# Side-chain changes in a nanobody designed against a bacterial mRNA interferase

Target, mRNA interferase: MELNRGDIVIVNLYPKKGDEVGKIRPAVIISGNDENSILDTVILLPFSTDLLDDMFPYRLRIEKRDNLKENSDILINQIRTLSKTRIKEKIAKLSNEEYDLVIQALCKNFQ

Starting nanobody (VHH): QVQLQESGGGLVQAGGSLRLSCTTSGRTFDKLSMSWFRQAPGEEREFVGAISSSGGSTYYADSVKGRFTISRDNAKNTFYLQMNSLKTEDTAVYYCAAGDYFVGGNADYYEYWGQGTQVTVSS

In silico complex, binder last:
Amino acid sequence: MELNRGDIVIVNLYPKKGDEVGKIRPAVIISGNDENSILDTVILLPFSTDLLDDMFPYRLRIEKRDNLKENSDILINQIRTLSKTRIKEKIAKLSNEEYDLVIQALCKNFQ
Amino acid sequence: QVQLQESGGGLVQAGGSLRLSCTTSGRTFDKLSMSWFRQAPGEEREFVGAISSSGGSTYYADSVKGRFTISRDNAKNTFYLQMNSLKTEDTAVYYCAAGDYFVGGNADYYEYWGQGTQVTVSS
Repeated sequence: MELNRGDIVIVNLYPKKGDEVGKIRPAVIISGNDENSILDTVILLPFSTDLLDDMFPYRLRIEKRDNLKENSDILINQIRTLSKTRIKEKIAKLSNEEYDLVIQALCKNFQ
Repeated sequence: QVQLQESGGGLVQAGGSLRLSCTTSGRTFDKLSMSWFRQAPGEEREFVGAISSSGGSTYYADSVKGRFTISRDNAKNTFYLQMNSLKTEDTAVYYCAAGDYFVGGNADYYEYWGQGTQVTVSS
């Protein structure tokens, strides 16, 4: 599966062990396309449907689109590096403007 | 851990109604989204519908829109499927599956399932 920056994917954030329910949810790939093509991992931010208003730069609201079925907050402060094998499906994509906002929000969290 | 148990299945005449229940247990159940699937003999599991963890959004397969209604009662840890205007093609074993987020109608994305309840619609 080719994975590009700004792709919204279904991901297993926490593989099931024992009797626990796995954490399958949408996330957005934020790693650049060069590293996405070379490495076995991607860097991503998970989504939540527990929407909290006015939480920028810790959250960025996006509307449902394509196969992303619910309005969501991107959890900017919950950055993850994951194996590509945990990516199940591409379901949608951020616009270039939205991707730039995500990167701006992420950078603000390190200032 | 989430444990799921369906109930309320049975035999019903075409045009009739049934209400299925899915009772959940576990520490994360208050935040669960729930999906209903069904499986007729010799067929793959088919998505029926889902309700979001907050209970504000519902989603339905085209084959059941307008006839089926999904709801939840978080105080009772129970999800419901109200099935009206039943047709013989609705005959199947009905399953509930749960997760933290509605991830669409692909059954392979769900790891925990109930044991299923049989619905039989006679003409």

The site spanned strands and adjoining loops of the target, and the starting nanobody engaged it mainly through CDR3. Binder Y101 lay against target R25, P26 and F47 to T49, while binder V103 and Y109 covered a patch around target I10. All structures and outcomes here were computed, with binding judged from modelled interfaces rather than measured. Numbering is sequential along each chain and follows no antibody scheme. Each variant was built on, and compared with, the best design so far, termed the incumbent.

## D108E

Lengthening this CDR3 acid with D108E left predicted binding about level. Neither side chain made steady contact with the target. Elsewhere, the backbone of binder F102 gained a hydrogen bond to target E70, and binder Y109 lost its packing against target I10. The change was not kept.

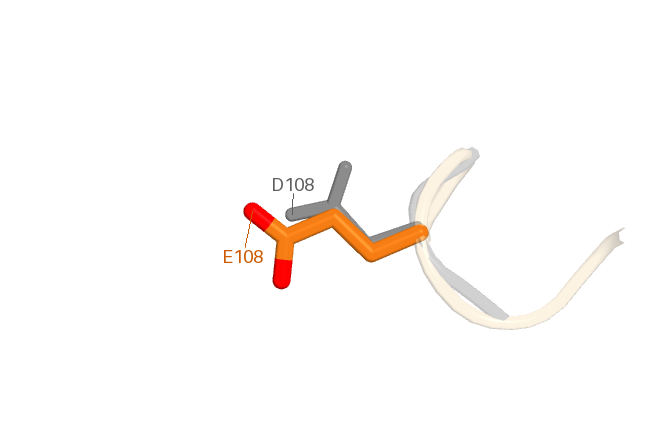
D108E, with the old side chain gray and the new one orange; target residues, blue in close-ups, are too distant to appear here. Throughout, dashed lines are the polar contacts of just the one model drawn; the text goes by what most predictions agree on, which may be fewer bonds.

## S53F

The CDR2 variant S53F scored below the incumbent and was dropped. The serine had only grazed target T49, and the phenylalanine variant could not be placed reliably. The ring may have been too bulky for this position.

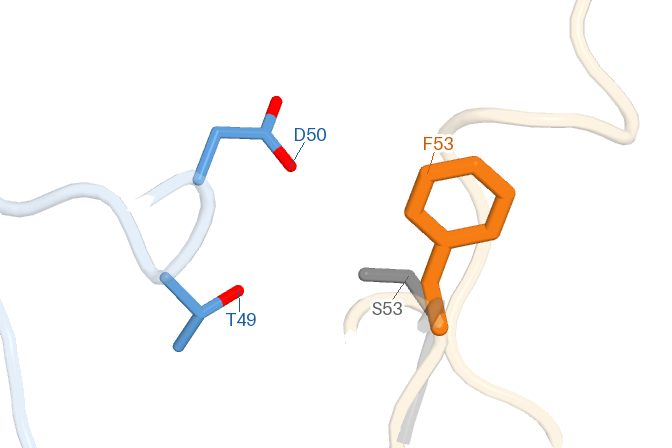
S53F laid onto the earlier design's pose, beside target T49 and D50.

## F102Q

F102Q, in CDR3, was predicted to diminish binding. The phenylalanine had rested against target K69, whose long aliphatic stem can support an aromatic ring. Polar glutamine may have served less well, although the variant gave no dependable pose to inspect. F102 stayed.

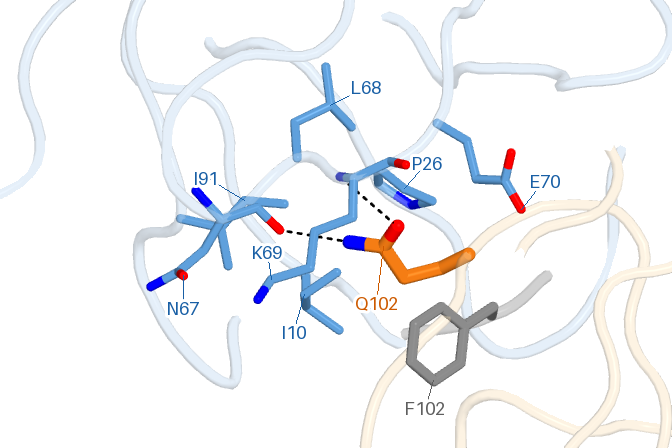
F102Q among target residues including L68, K69 and E70.

## Y101F

Removing a CDR3 hydroxyl with Y101F put the variant below the incumbent. The tyrosine had packed against target R25, P26, F47, S48 and T49 and hydrogen-bonded to target S72. With phenylalanine, the binding mode became uncertain, suggesting that the hydroxyl helped seat the ring.

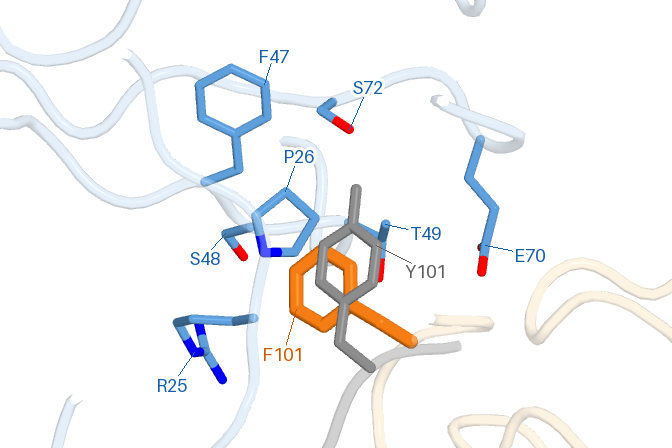
Y101F with target R25, P26, F47, S48, T49, E70 and S72.

## Y101L

Y101L also scored below the incumbent. Leucine offered neither the flat ring nor the hydroxyl that had reached target S72, and no reliable pose emerged. Both replacements suggested that hydrophobicity alone was insufficient here, and the tyrosine remained.

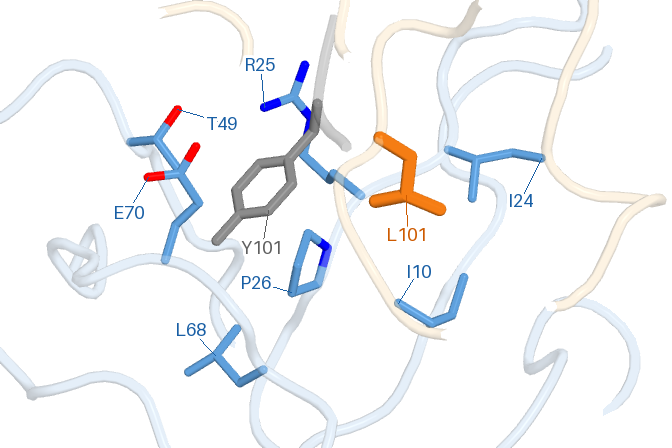
Y101L near target residues including I24, R25, P26 and T49.

## G55D

G55D, in CDR2, was predicted to boost binding greatly. Glycine had made no steady contact, whereas aspartate formed a salt bridge with target K64. The pose shifted, and binder K31 gained a salt bridge with target D50, while binder S33 and the backbone of binder S53 gained hydrogen bonds to target E70. The new charge pair plausibly anchored CDR2 and drew CDR1 against the target loops as well. This variant became the incumbent.

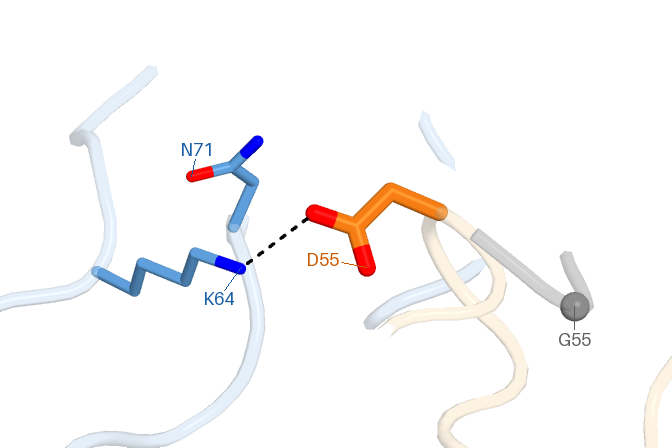
G55D beside target K64 and N71, with the old binder laid onto the new pose.

## S53F

On the G55D background, S53F scored far below the incumbent and was rejected. The serine now hydrogen-bonded to target T49 and, through its backbone, to target E70. The variant had no trustworthy pose, so disruption of this close polar fit by the ring remained an inference.

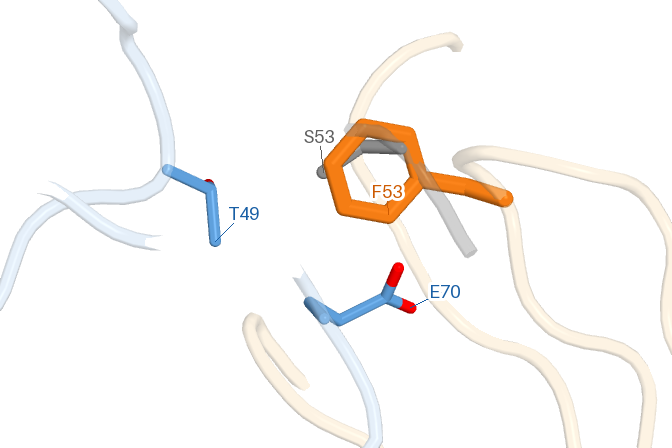
S53F next to target T49 and E70.

## D55N

Replacing the binder's new acid with an amide, D55N, was predicted to diminish binding sharply. The salt bridge to target K64 disappeared, and asparagine found no steady partner. The pose shifted, undoing the bonds that binder K31, S33 and S53 had gained to target D50 and E70, although binder Y112 picked up packing on target V21. Since the two side chains are similar in size, the comparison pointed to charge as the useful property. D55 was retained.

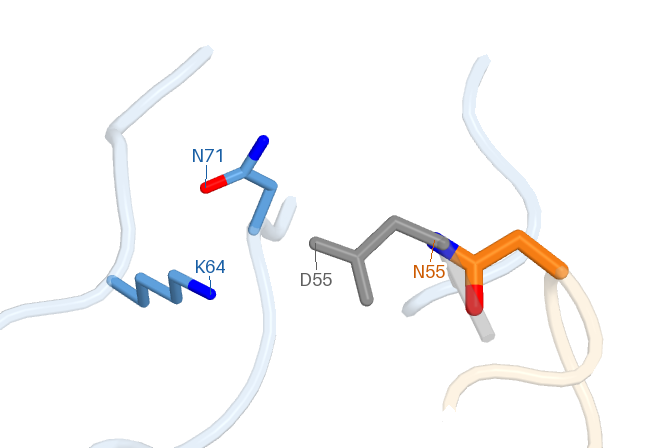
D55N with target K64 and N71.

## Y109W

The CDR3 change Y109W scored below the incumbent and was set aside. Tryptophan covered the same target residues, I10, I24, K88 and E89, but lacked the tyrosine's hydrogen bond to E89. The larger ring apparently offered nothing to offset that loss.

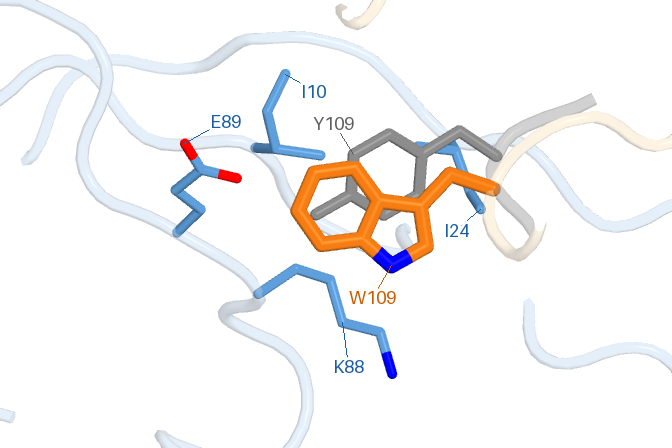
Y109W against target I10, I24, K88 and E89.

## V103L

A boost in predicted binding followed V103L in CDR3. In the incumbent, valine had packed only against target I10, while leucine also reached target I24 and P26. Its extra length probably let it bury more of this nonpolar surface. The change was carried forward with G55D.

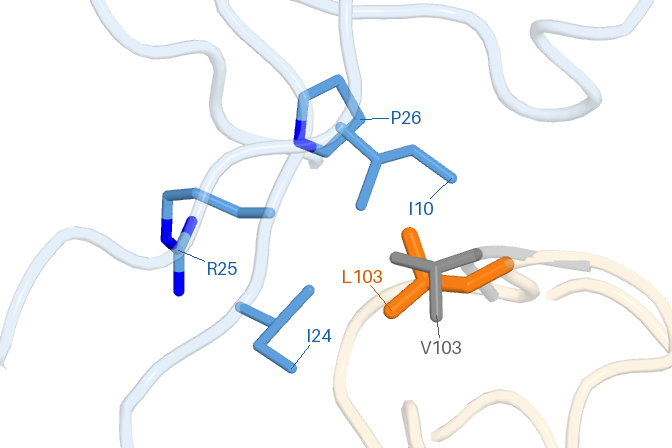
V103L with target I10, I24, R25 and P26.

## S53F

With both D55 and L103 present in the binder, S53F scored below the incumbent. The ring packed against target T49 and E70, and the backbone bond to E70 survived. Binder S52 gained a hydrogen bond to target E70, and binder Y101 reached target L68. However, binder S54 lost its packing and hydrogen bond with target N71, and binder Y59 lost its bond to the backbone of target K69. Accommodating the ring seemed to cost its neighbours more than it returned, and serine stayed.

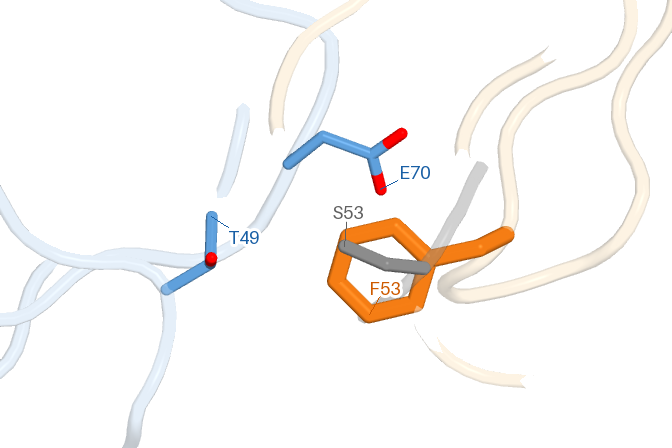
S53F alongside target T49 and E70.

## S33H

S33H, in CDR1, scored far below the incumbent and was discarded. Histidine still hydrogen-bonded to target E70, and binder S52 gained a bond to the same glutamate. Yet binder S53 lost its backbone bond to E70, and binder S54 lost both its packing on E70 and its bond to the backbone of target N71. The larger residue appeared to preserve its own contact while unsettling CDR2.

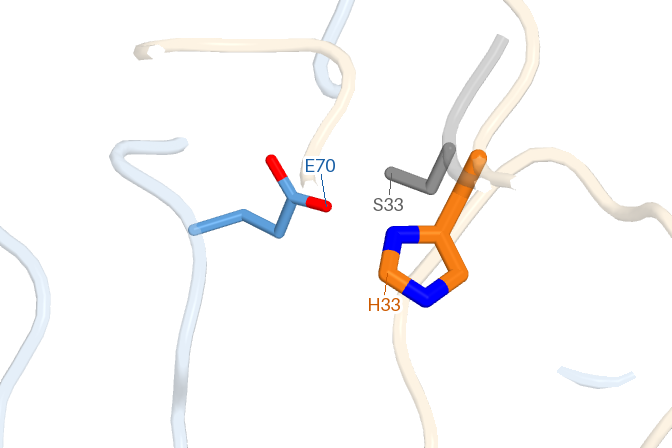
S33H beside target E70.

## S53T

Predicted binding was essentially unchanged by S53T. Threonine maintained the hydrogen bond from the binder backbone to target E70, suggesting that an added methyl group was tolerated where a phenyl ring had been costly. The incumbent stood.

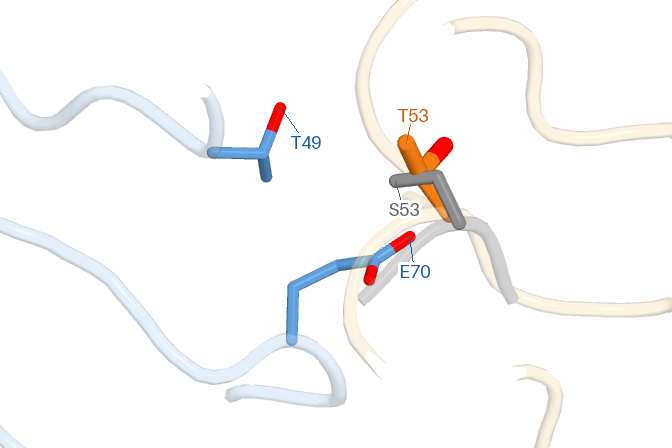
S53T near target T49 and E70.

## S52T

The CDR2 variant S52T scored above the incumbent and replaced it. Serine had only brushed target K69 and E70, whereas threonine packed against E70. The added methyl group probably filled a small gap without crowding the surrounding polar contacts.

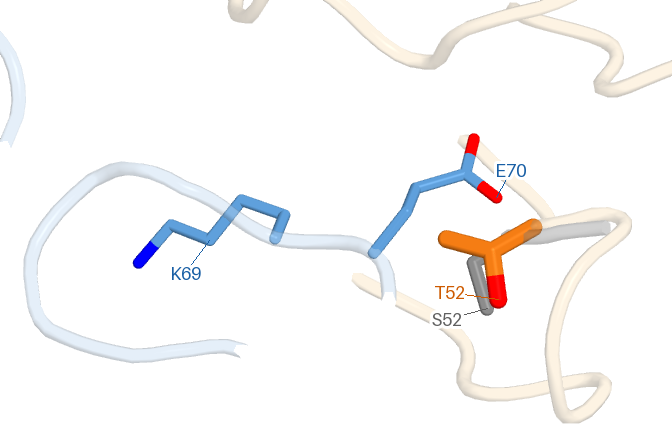
S52T with target K69 and E70.

## S54N

S54N, also in CDR2, scored about level with the incumbent and was not adopted. Serine had packed against target E70 and N71, bonding to E70 through both side chain and backbone. Asparagine gave up those contacts, kept a hydrogen bond to the backbone of target N71 and reached target L51. The gains and losses may have roughly cancelled.

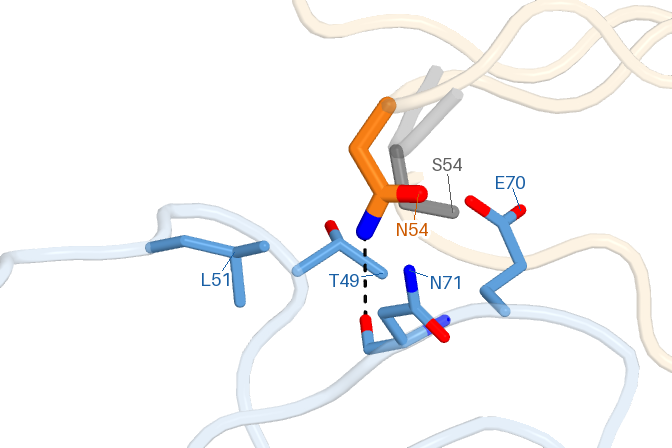
S54N among target T49, L51, E70 and N71.

## D100E

The CDR3 change D100E made little difference to predicted binding. Both acids formed a salt bridge with target R25. Aspartate had also bonded to target T49 through its own backbone; glutamate instead packed against T49 and hydrogen-bonded to target S48 and T49. The contacts did not explain why this richer network brought no advantage. D100 was kept.

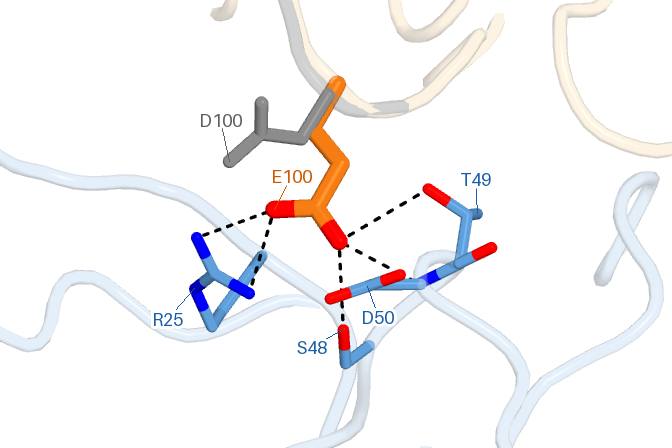
D100E with target R25, S48, T49 and D50.

## The resulting design and the target's preferences

The best design combined S52T, G55D and V103L. It scored far above the starting nanobody, and its interface was predicted with confidence.

Final nanobody: QVQLQESGGGLVQAGGSLRLSCTTSGRTFDKLSMSWFRQAPGEEREFVGAITSSDGSTYYADSVKGRFTISRDNAKNTFYLQMNSLKTEDTAVYYCAAGDYFLGGNADYYEYWGQGTQVTVSS

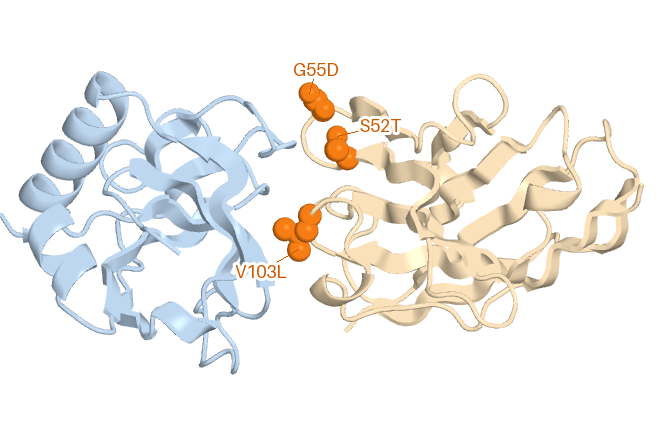
The final complex, with the target pale blue, the binder pale orange and the side chains changed by S52T, G55D and V103L as orange spheres.

Along the target's loops, the predictions favored complementary charges and small polar side chains. The clearest preference was for an acid at binder position 55, facing target K64, accompanied by binder K31 opposite target D50. Around target E70 and N71, binder S33, T52, S53 and S54 formed a close-fitting network, with threonine preferred over serine at 52 and modest changes tolerated at 53 and 54.

In CDR3, the predictions favored tyrosines at 101 and 109, which combined ring packing with hydrogen bonds to target S72 and E89, respectively. Phenylalanine suited binder position 102 beside target K69, leucine suited 103 against target I24 and P26, and either acid served at 100 opposite target R25. The binder changes to avoid, by these predictions, were removing the charge at 55, replacing either tyrosine with a residue lacking its hydroxyl, putting glutamine at 102, and introducing bulky rings at 33 or 53.